# Designing a nanobody against a Streptomyces DUF3618 protein

The target, a DUF3618 domain-containing protein from Streptomyces (possibly a single domain of it): MGDTPRDKDKREKAEPAAESRDAAHRSQEITELEEEAMREAKRGTAESLDRALKAAERAAKLRRDSQT

The starting binder, a nanobody of 125 residues: QVQLVESGGGSVQAGGSLRLSCAASGYLSSSIVVGWFRQAPGKEREGVAALRVGNGATYYADSVKGRFTVSLDNAKNTVYLQMNSLKPEDTALYYCAAIDFFRGPSGRVGLYLYWGQGTQVTVSA

This is the structural model for those sequences.
């Protein structure tokens, strides 16, 4: 049972790092979605067109959210 | 920014034809894919047809192959969807979307997504 003040201090100080990790994860997710959209648009089927659009919409939403 | 405006919707009897237009205000790069989509009440949105601007490649949903044709008029910066042999099942809000792919300095793919407002197509039995 490690119930010490040091554990609490580490969690409180992790919030700035958590914000940095969240920003990095969001940027990576946007990149992956945009690459997925390109791959699916190139496949040339109805299903792949729908997947391309969904990936593009998700990427656009994440970009809007990161700008606010 | 690119704006897309659809037109050409309306009501027709089954077997009829309509031509939808998606006029773009702004530059359509060779990497753009323009897609037509539709959504009927109570149904999921579905892709109908698409055109890749740079090479003119076209793609169609199985449900519309042989009946619908997508094309591009570069001089007017407009993508068309010619809809022939229309069926009541084609009744939907039709809208166009453009996905503009680009490669950034790092070599990563990015995109911009543009939407039209939609145009209603109603096919009577």
């Amino acid at each position: 049972m490690g119930d010490t003040p040091r554990d609490k201090d580490k969690r409180e100080k992790a919030e700035p790092a958590a914000e940095s990790r969240d920003a990095a994860h969001r940027s990576q997710e946007i990149t992956e979605l945009e690459e997925e959209a390109m791959r699916e648009a190139k496949r040339g089927t109805a299903e792949s067109l729908d997947r391309a659009l969904k990936a593009a919409e998700r990427a656009a939403k994440l970009r809007r959210d990161s700008q606010t | 920014q690119v704006q897309l405006v659809e037109s050409g919707g309306g009501s027709v009897q089954a077997g009829g034809s309509l031509r939808l237009s998606c006029a773009a205000s702004g530059y359509l790069s060779s990497s753009i894919v323009v897609g037509w989509f539709r959504q009927a009440p109570g149904k999921e949105r579905e892709g109908v047809a698409a055109l890749r601007v740079g090479n003119g490649a076209t793609y169609y949903a199985d449900s519309v192959k042989g009946r619908f044709t997508v094309s591009l008029d570069n001089a007017k910066n407009t993508v068309y969807l010619q809809m022939n042999s229309l069926k009541p099942e084609d009744t939907a809000l039709y809208y166009c979307a453009a996905i503009d792919f680009f490669r950034g300095p790092s070599g990563r793919v990015g995109l911009y997504l543009y939407w039209g407002q939609g145009t209603q197509v109603t096919v009577s039995a």

The target site spanned two helices, one contributing residues from S27 to A41 and the other from A46 to R63, joined by a turn at G44 and T45. Residues are numbered sequentially along each chain, without an antibody numbering scheme. All structures and effects were computed by comparing predicted interfaces, and none was measured.

## The target's turn and first helix

The first step combined Y59->N in the binder's CDR2 with L111->S in CDR3. The starting design had no reliable placement on the target, so neither old residue had contacts to describe. The modelled interface improved greatly, and both mutations were kept. N59 lay against target T45 and hydrogen-bonded to the backbone of A46, while S111 hydrogen-bonded to target E34. Small polar groups may have anchored the binder where bulkier ones could not, though their separate contributions were unknown.

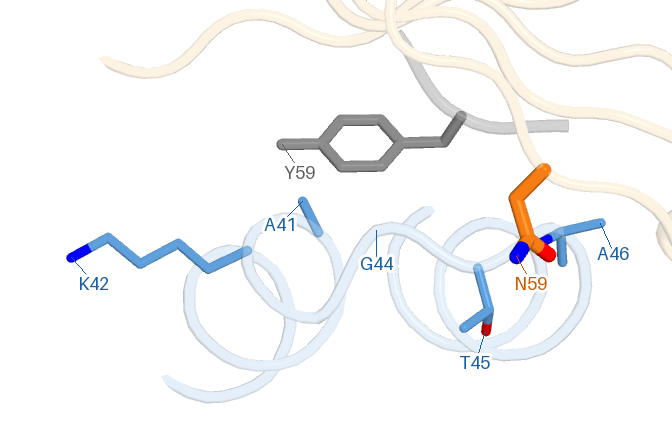
Y59->N beside target A41, K42, G44, T45 and A46, with the old side chain gray, the new one orange and target residues blue. These views use one predicted model apiece and draw its polar contacts as dashes; the text counts only contacts that most of the models share.

Next, N59->Q lengthened the amide at the target's turn, and R103->Y replaced a CDR3 arginine that grazed target E35 and M38. Predicted affinity fell sharply, and the binder lost its defined position. The extra methylene may have spoiled the backbone hydrogen bond, but losing a positive charge near E35 could also have mattered.

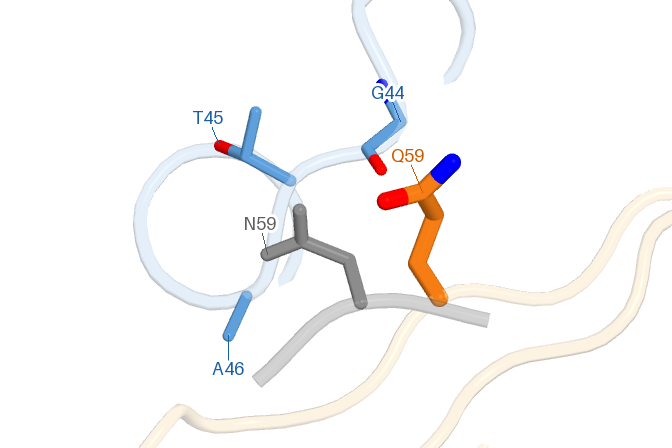
N59->Q beside target G44, T45 and A46.

The third step made F101->W and V109->N in CDR3. F101 had rested on target A37, M38 and A41, and V109 on target E34, E35 and M38. This pair was predicted to destabilize the complex severely, leaving no dependable arrangement. A larger ring and a polar amide could each have disturbed the nonpolar packing around M38.

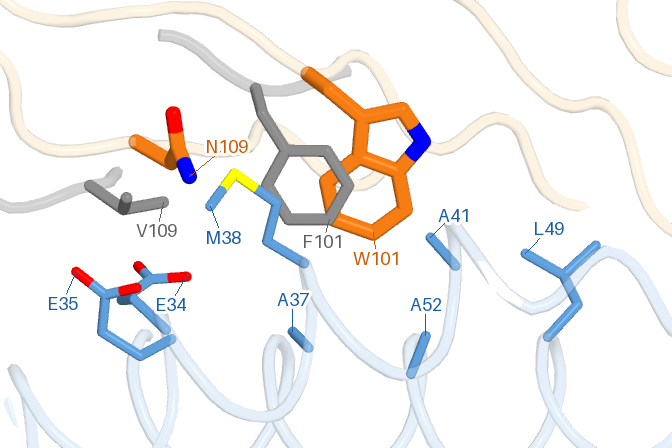
F101->W and V109->N, laid onto the earlier design's pose, with target E34, E35, A37, M38 and A41.

F101->M then put a flexible chain in place of the ring on that same patch, while S111->G removed the side chain bonded to target E34. The variant came out far behind in the prediction and could not be placed with confidence. Loss of either the flat ring or the hydroxyl might have been responsible.

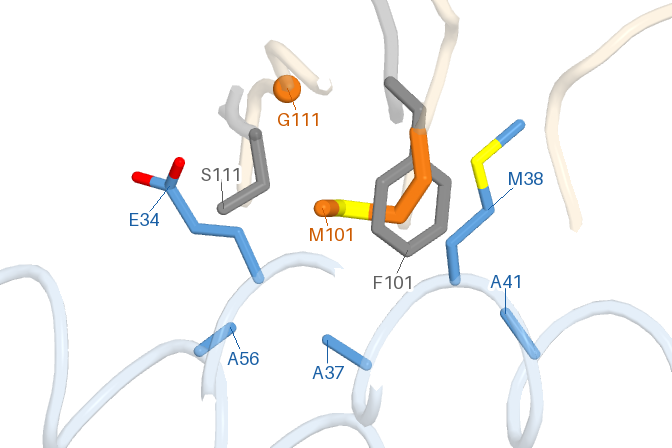
F101->M and S111->G near target E34, A37, M38, A41 and A56.

The fifth step paired N59->Q with S111->N, altering the binder's hydrogen-bonding groups at target A46 and E34. The modelled interface deteriorated badly, with no settled binding mode. Both replacements could still donate hydrogen bonds, which suggested that reach and geometry mattered as well as polarity.

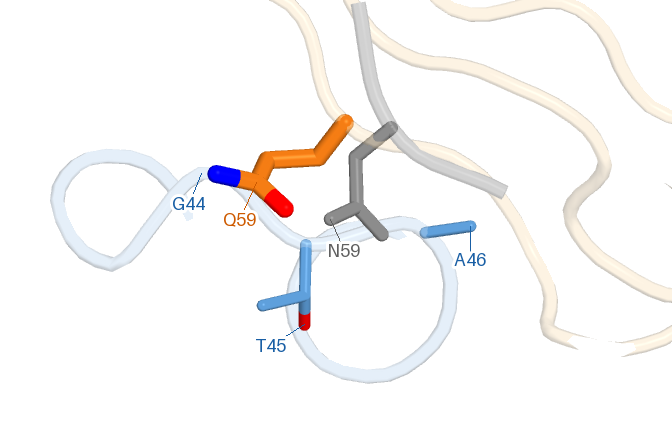
N59->Q at the target's turn, with G44, T45 and A46.

S111->I, made alone, exchanged the hydroxyl bonded to target E34 for a branched hydrocarbon. It was predicted to impair binding severely, and no convincing complex remained. This isolated position 111 as a sensitive one. Isoleucine, like the original leucine, was probably too bulky there and offered the carboxylate no side-chain partner.

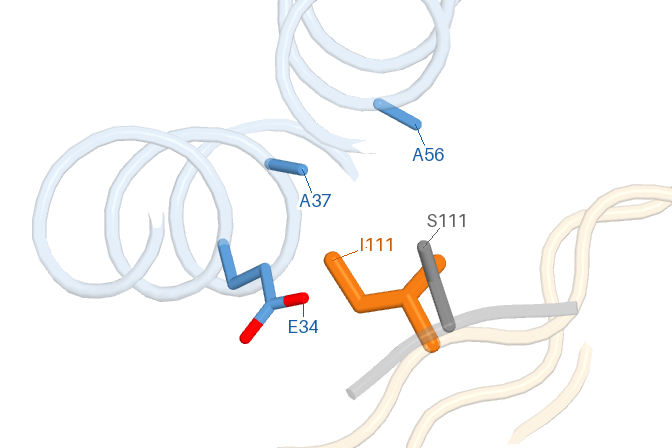
S111->I near target E34, A37 and A56.

## CDR3 and the margins of the site

The seventh step, G110->R, added a long side chain where the binder's glycine had only brushed target E34. Predicted affinity increased, and the mutation joined N59 and S111 in the best design so far. R110 packed against target R63, and binder L113 gained contact with target L53. Arginines can stack despite their like charges, so added packing may have outweighed repulsion, but the contacts did not fully explain the gain.

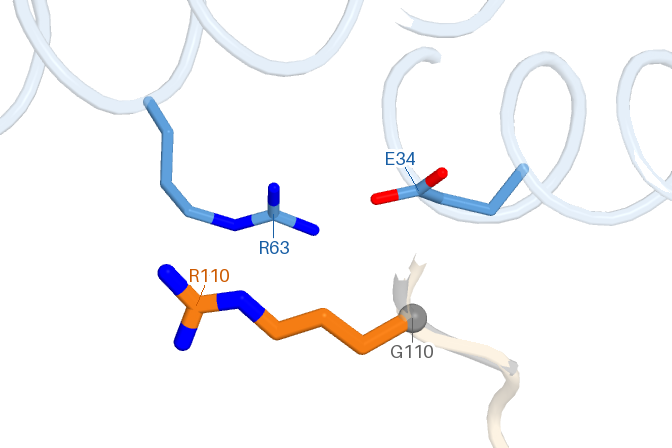
G110->R with target E34 and R63.

R103->H and R108->W followed. In the best design so far, R103 formed a salt bridge with target E35, and R108 hydrogen-bonded to target S27 and T31. The double mutant came out behind in the prediction. H103 lay against target M38, and W108 found no lasting contact. The rings apparently could not make up for the arginines' polar interactions.

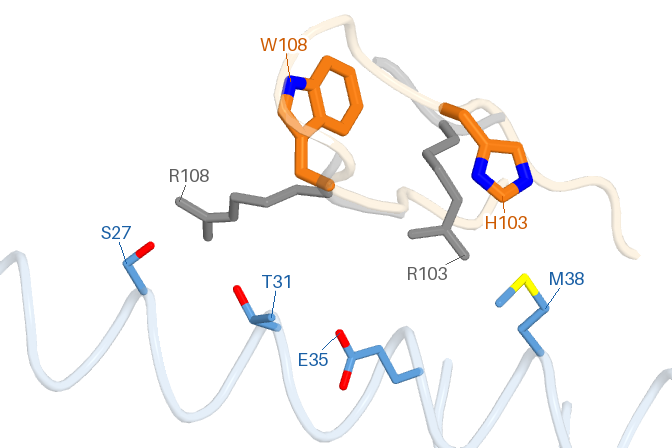
R103->H and R108->W with target S27, T31, E35 and M38.

A50->P changed a CDR2 residue in light contact with target G44, T45, A46 and L49. It was predicted to destabilize the complex. The binder shifted, bringing P50 onto target M38, A41 and K42, and binder I99 onto target A52. Meanwhile, framework F37 left target D50 and L53, and framework R45 lost its salt bridge to D50. The new packing seemed poor compensation for this hold on the second helix.

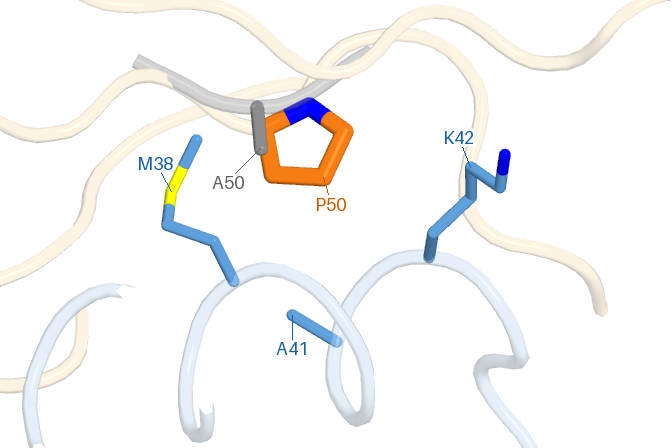
A50->P with target M38, A41 and K42, the old binder laid onto the new pose.

The tenth step joined I99->L, at a CDR3 residue packed against target L53, with S111->M, where both backbone and side chain had bonded to target E34. The modelled interface deteriorated greatly and lost any reliable orientation. Methionine fitted the pattern of larger residues faring poorly at 111, so little could be concluded about leucine at 99.

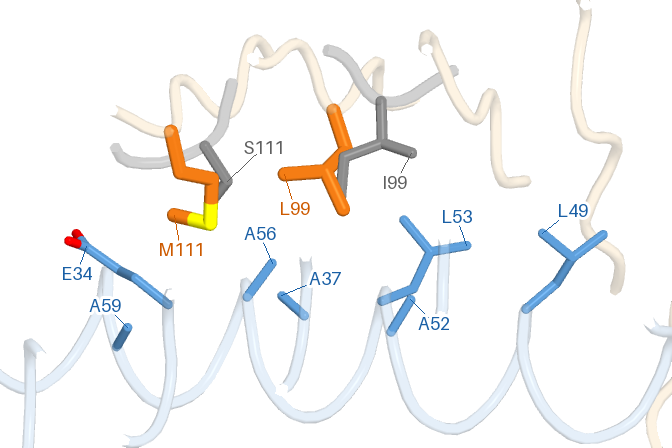
I99->L and S111->M near target E34, A37, L49, A52, L53 and A56.

V109->P and R110->Y altered neighboring binder residues, the first lying on target E34, E35 and M38 and the second on target R63. Predicted affinity decreased. P109 preserved the valine's contacts, whereas Y110 left R63 and only skimmed E34. That lost packing was a plausible cause, although proline might also have strained the loop.

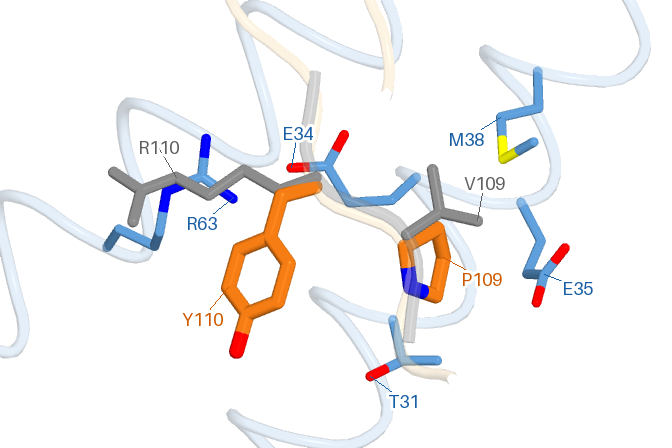
V109->P and R110->Y with target T31, E34, E35, M38 and R63.

## CDR2 and the contacts along both helices

In the twelfth step, R52->D replaced a CDR2 arginine hydrogen-bonded to the backbone of target A41, and V109->M lengthened the residue on target E34, E35 and M38. Predicted affinity was essentially unchanged, and neither mutation was kept. D52 made no persistent contact, while M109 still covered E34 and M38. Unless opposing effects cancelled, the arginine's bond was dispensable and position 109 could accept another nonpolar residue.

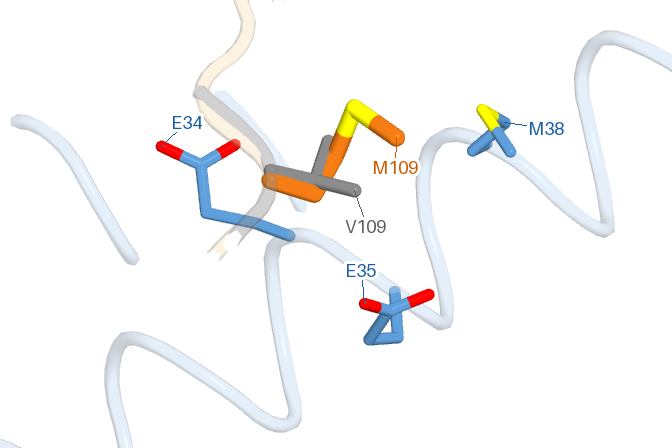
V109->M with target E34, E35 and M38.

N59->P and S111->A then removed the binder's side-chain hydrogen-bonding groups at target A46 and E34. Together they were predicted to impair binding greatly. P59 still lay on target G44 and T45, and A111 touched E34 and kept its backbone bond to it. Binder R52 and I99 gained packing on target K42 and A56 respectively, while binder F37 lost target D50. Packing apparently could not replace the missing hydrogen bonds.

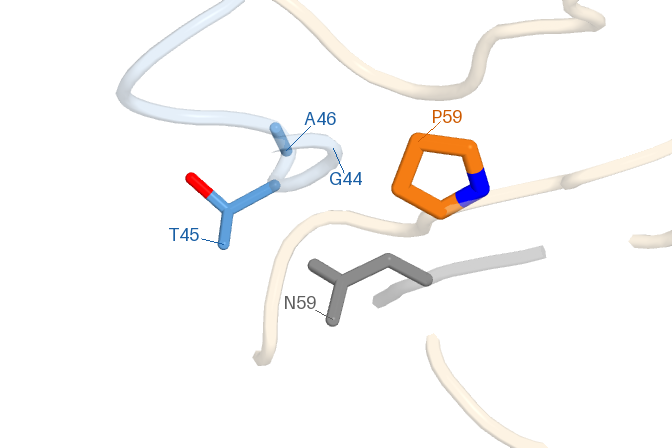
N59->P with target G44, T45 and A46.

The fourteenth step combined R52->P, at the residue bonded to target A41, with R108->K, at the one bonded to target S27 and T31. The variant came out about level in the prediction and was set aside. P52 had no stable contact, and K108 merely grazed S27 and T31. Binder V53 gained packing on target K42 and G44, while binder W115 lost its bond to target E57. Neither arginine appeared essential, though the new packing may have masked a cost.

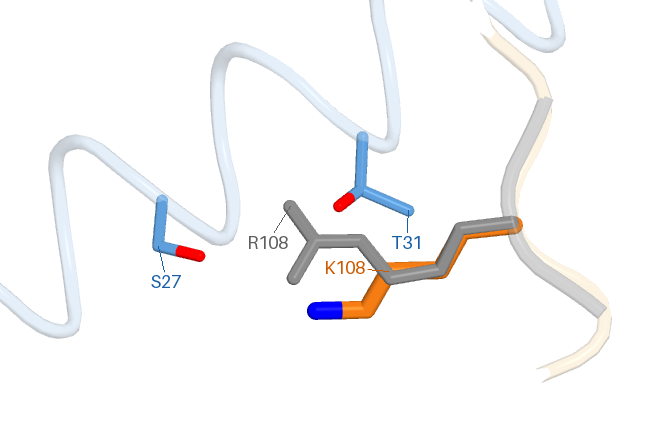
R108->K with target S27 and T31.

R52->W and R103->K replaced the arginines that engaged the target's A41 backbone and E35 carboxylate. Predicted affinity dropped steeply. W52 retained the backbone bond and added packing on target G44 and T45, and binder W115 gained packing on target E57. However, K103 had no steady partner, and binder V109 lost contact with E35. Losing the salt bridge was a likely cause, although an effect of the bulky tryptophan could not be excluded.

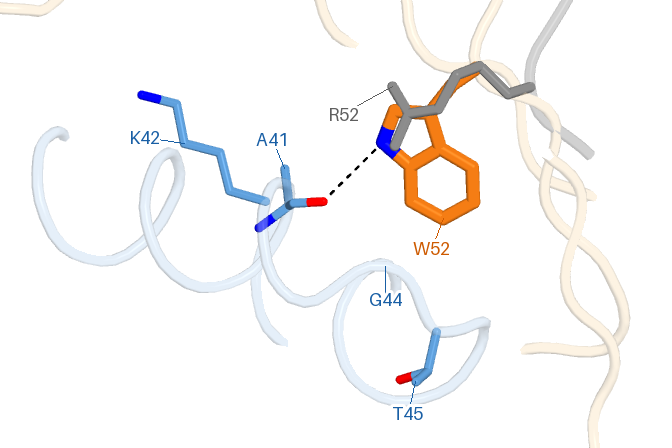
R52->W with target A41, K42, G44 and T45.

The sixteenth step made R52->S, shortening the residue bonded to target A41, and L113->Y, enlarging a CDR3 residue on target L53 and E57. The pair was predicted to stabilize the complex, and both were kept. S52 made no lasting contact, but Y113 spread across target L53, A56, E57 and A60. Binder A97 also reached L53, and binder R45 came near the like-charged target K54. Broader coverage of the second helix was the likeliest benefit, although the tyrosine was never tested alone.

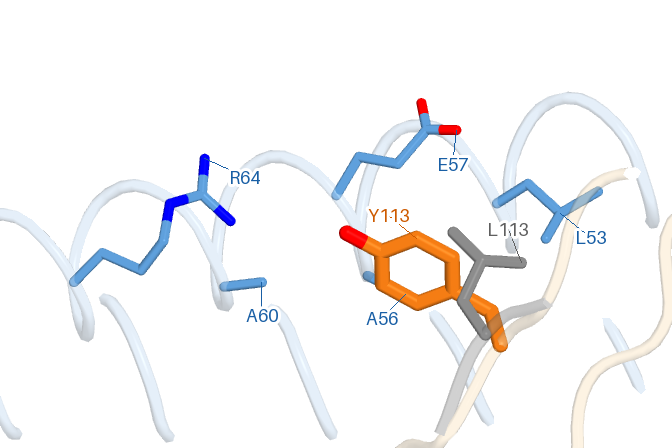
L113->Y with target L53, A56, E57, A60 and R64.

## What the predictions favor

The best design overall carried R52->S, Y59->N, G110->R, L111->S and L113->Y. It had a confidently modelled interface and came out far ahead of the start in the prediction.

Its sequence: QVQLVESGGGSVQAGGSLRLSCAASGYLSSSIVVGWFRQAPGKEREGVAALSVGNGATNYADSVKGRFTVSLDNAKNTVYLQMNSLKPEDTALYYCAAIDFFRGPSGRVRSYYYWGQGTQVTVSA

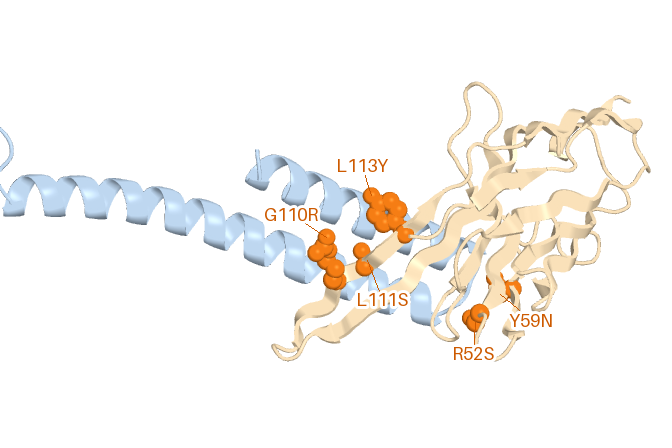
The whole final complex, with the target pale blue, the binder pale orange and side chains that differ from the start as orange spheres.

The predictions favored short polar anchors on the binder: serine at 111 for target E34, and asparagine at 59 for the backbone of target A46. The evidence was firmest at 111, where a single substitution was enough to undo the modelled complex.

They also favored nonpolar cover on both helices. Binder F101 and V109 surrounded target M38, with methionine apparently tolerated at 109. On the second helix, binder V33 and F37 covered target L49, while binder F37, A97, I99, Y113 and W115 gathered around target L53, the tyrosine extending to A60. Around these patches, binder R103 paired with target E35, binder R45 with target D50 and E57, and binder R110 packed on target R63. Binder position 52 seemed to need no direct contact.

The changes to avoid, according to the predictions, were added bulk or loss of the hydroxyl at binder position 111, and proline at 50. Replacing binder N59, F101 or R103 was also consistently unfavorable, though each was changed only alongside another mutation.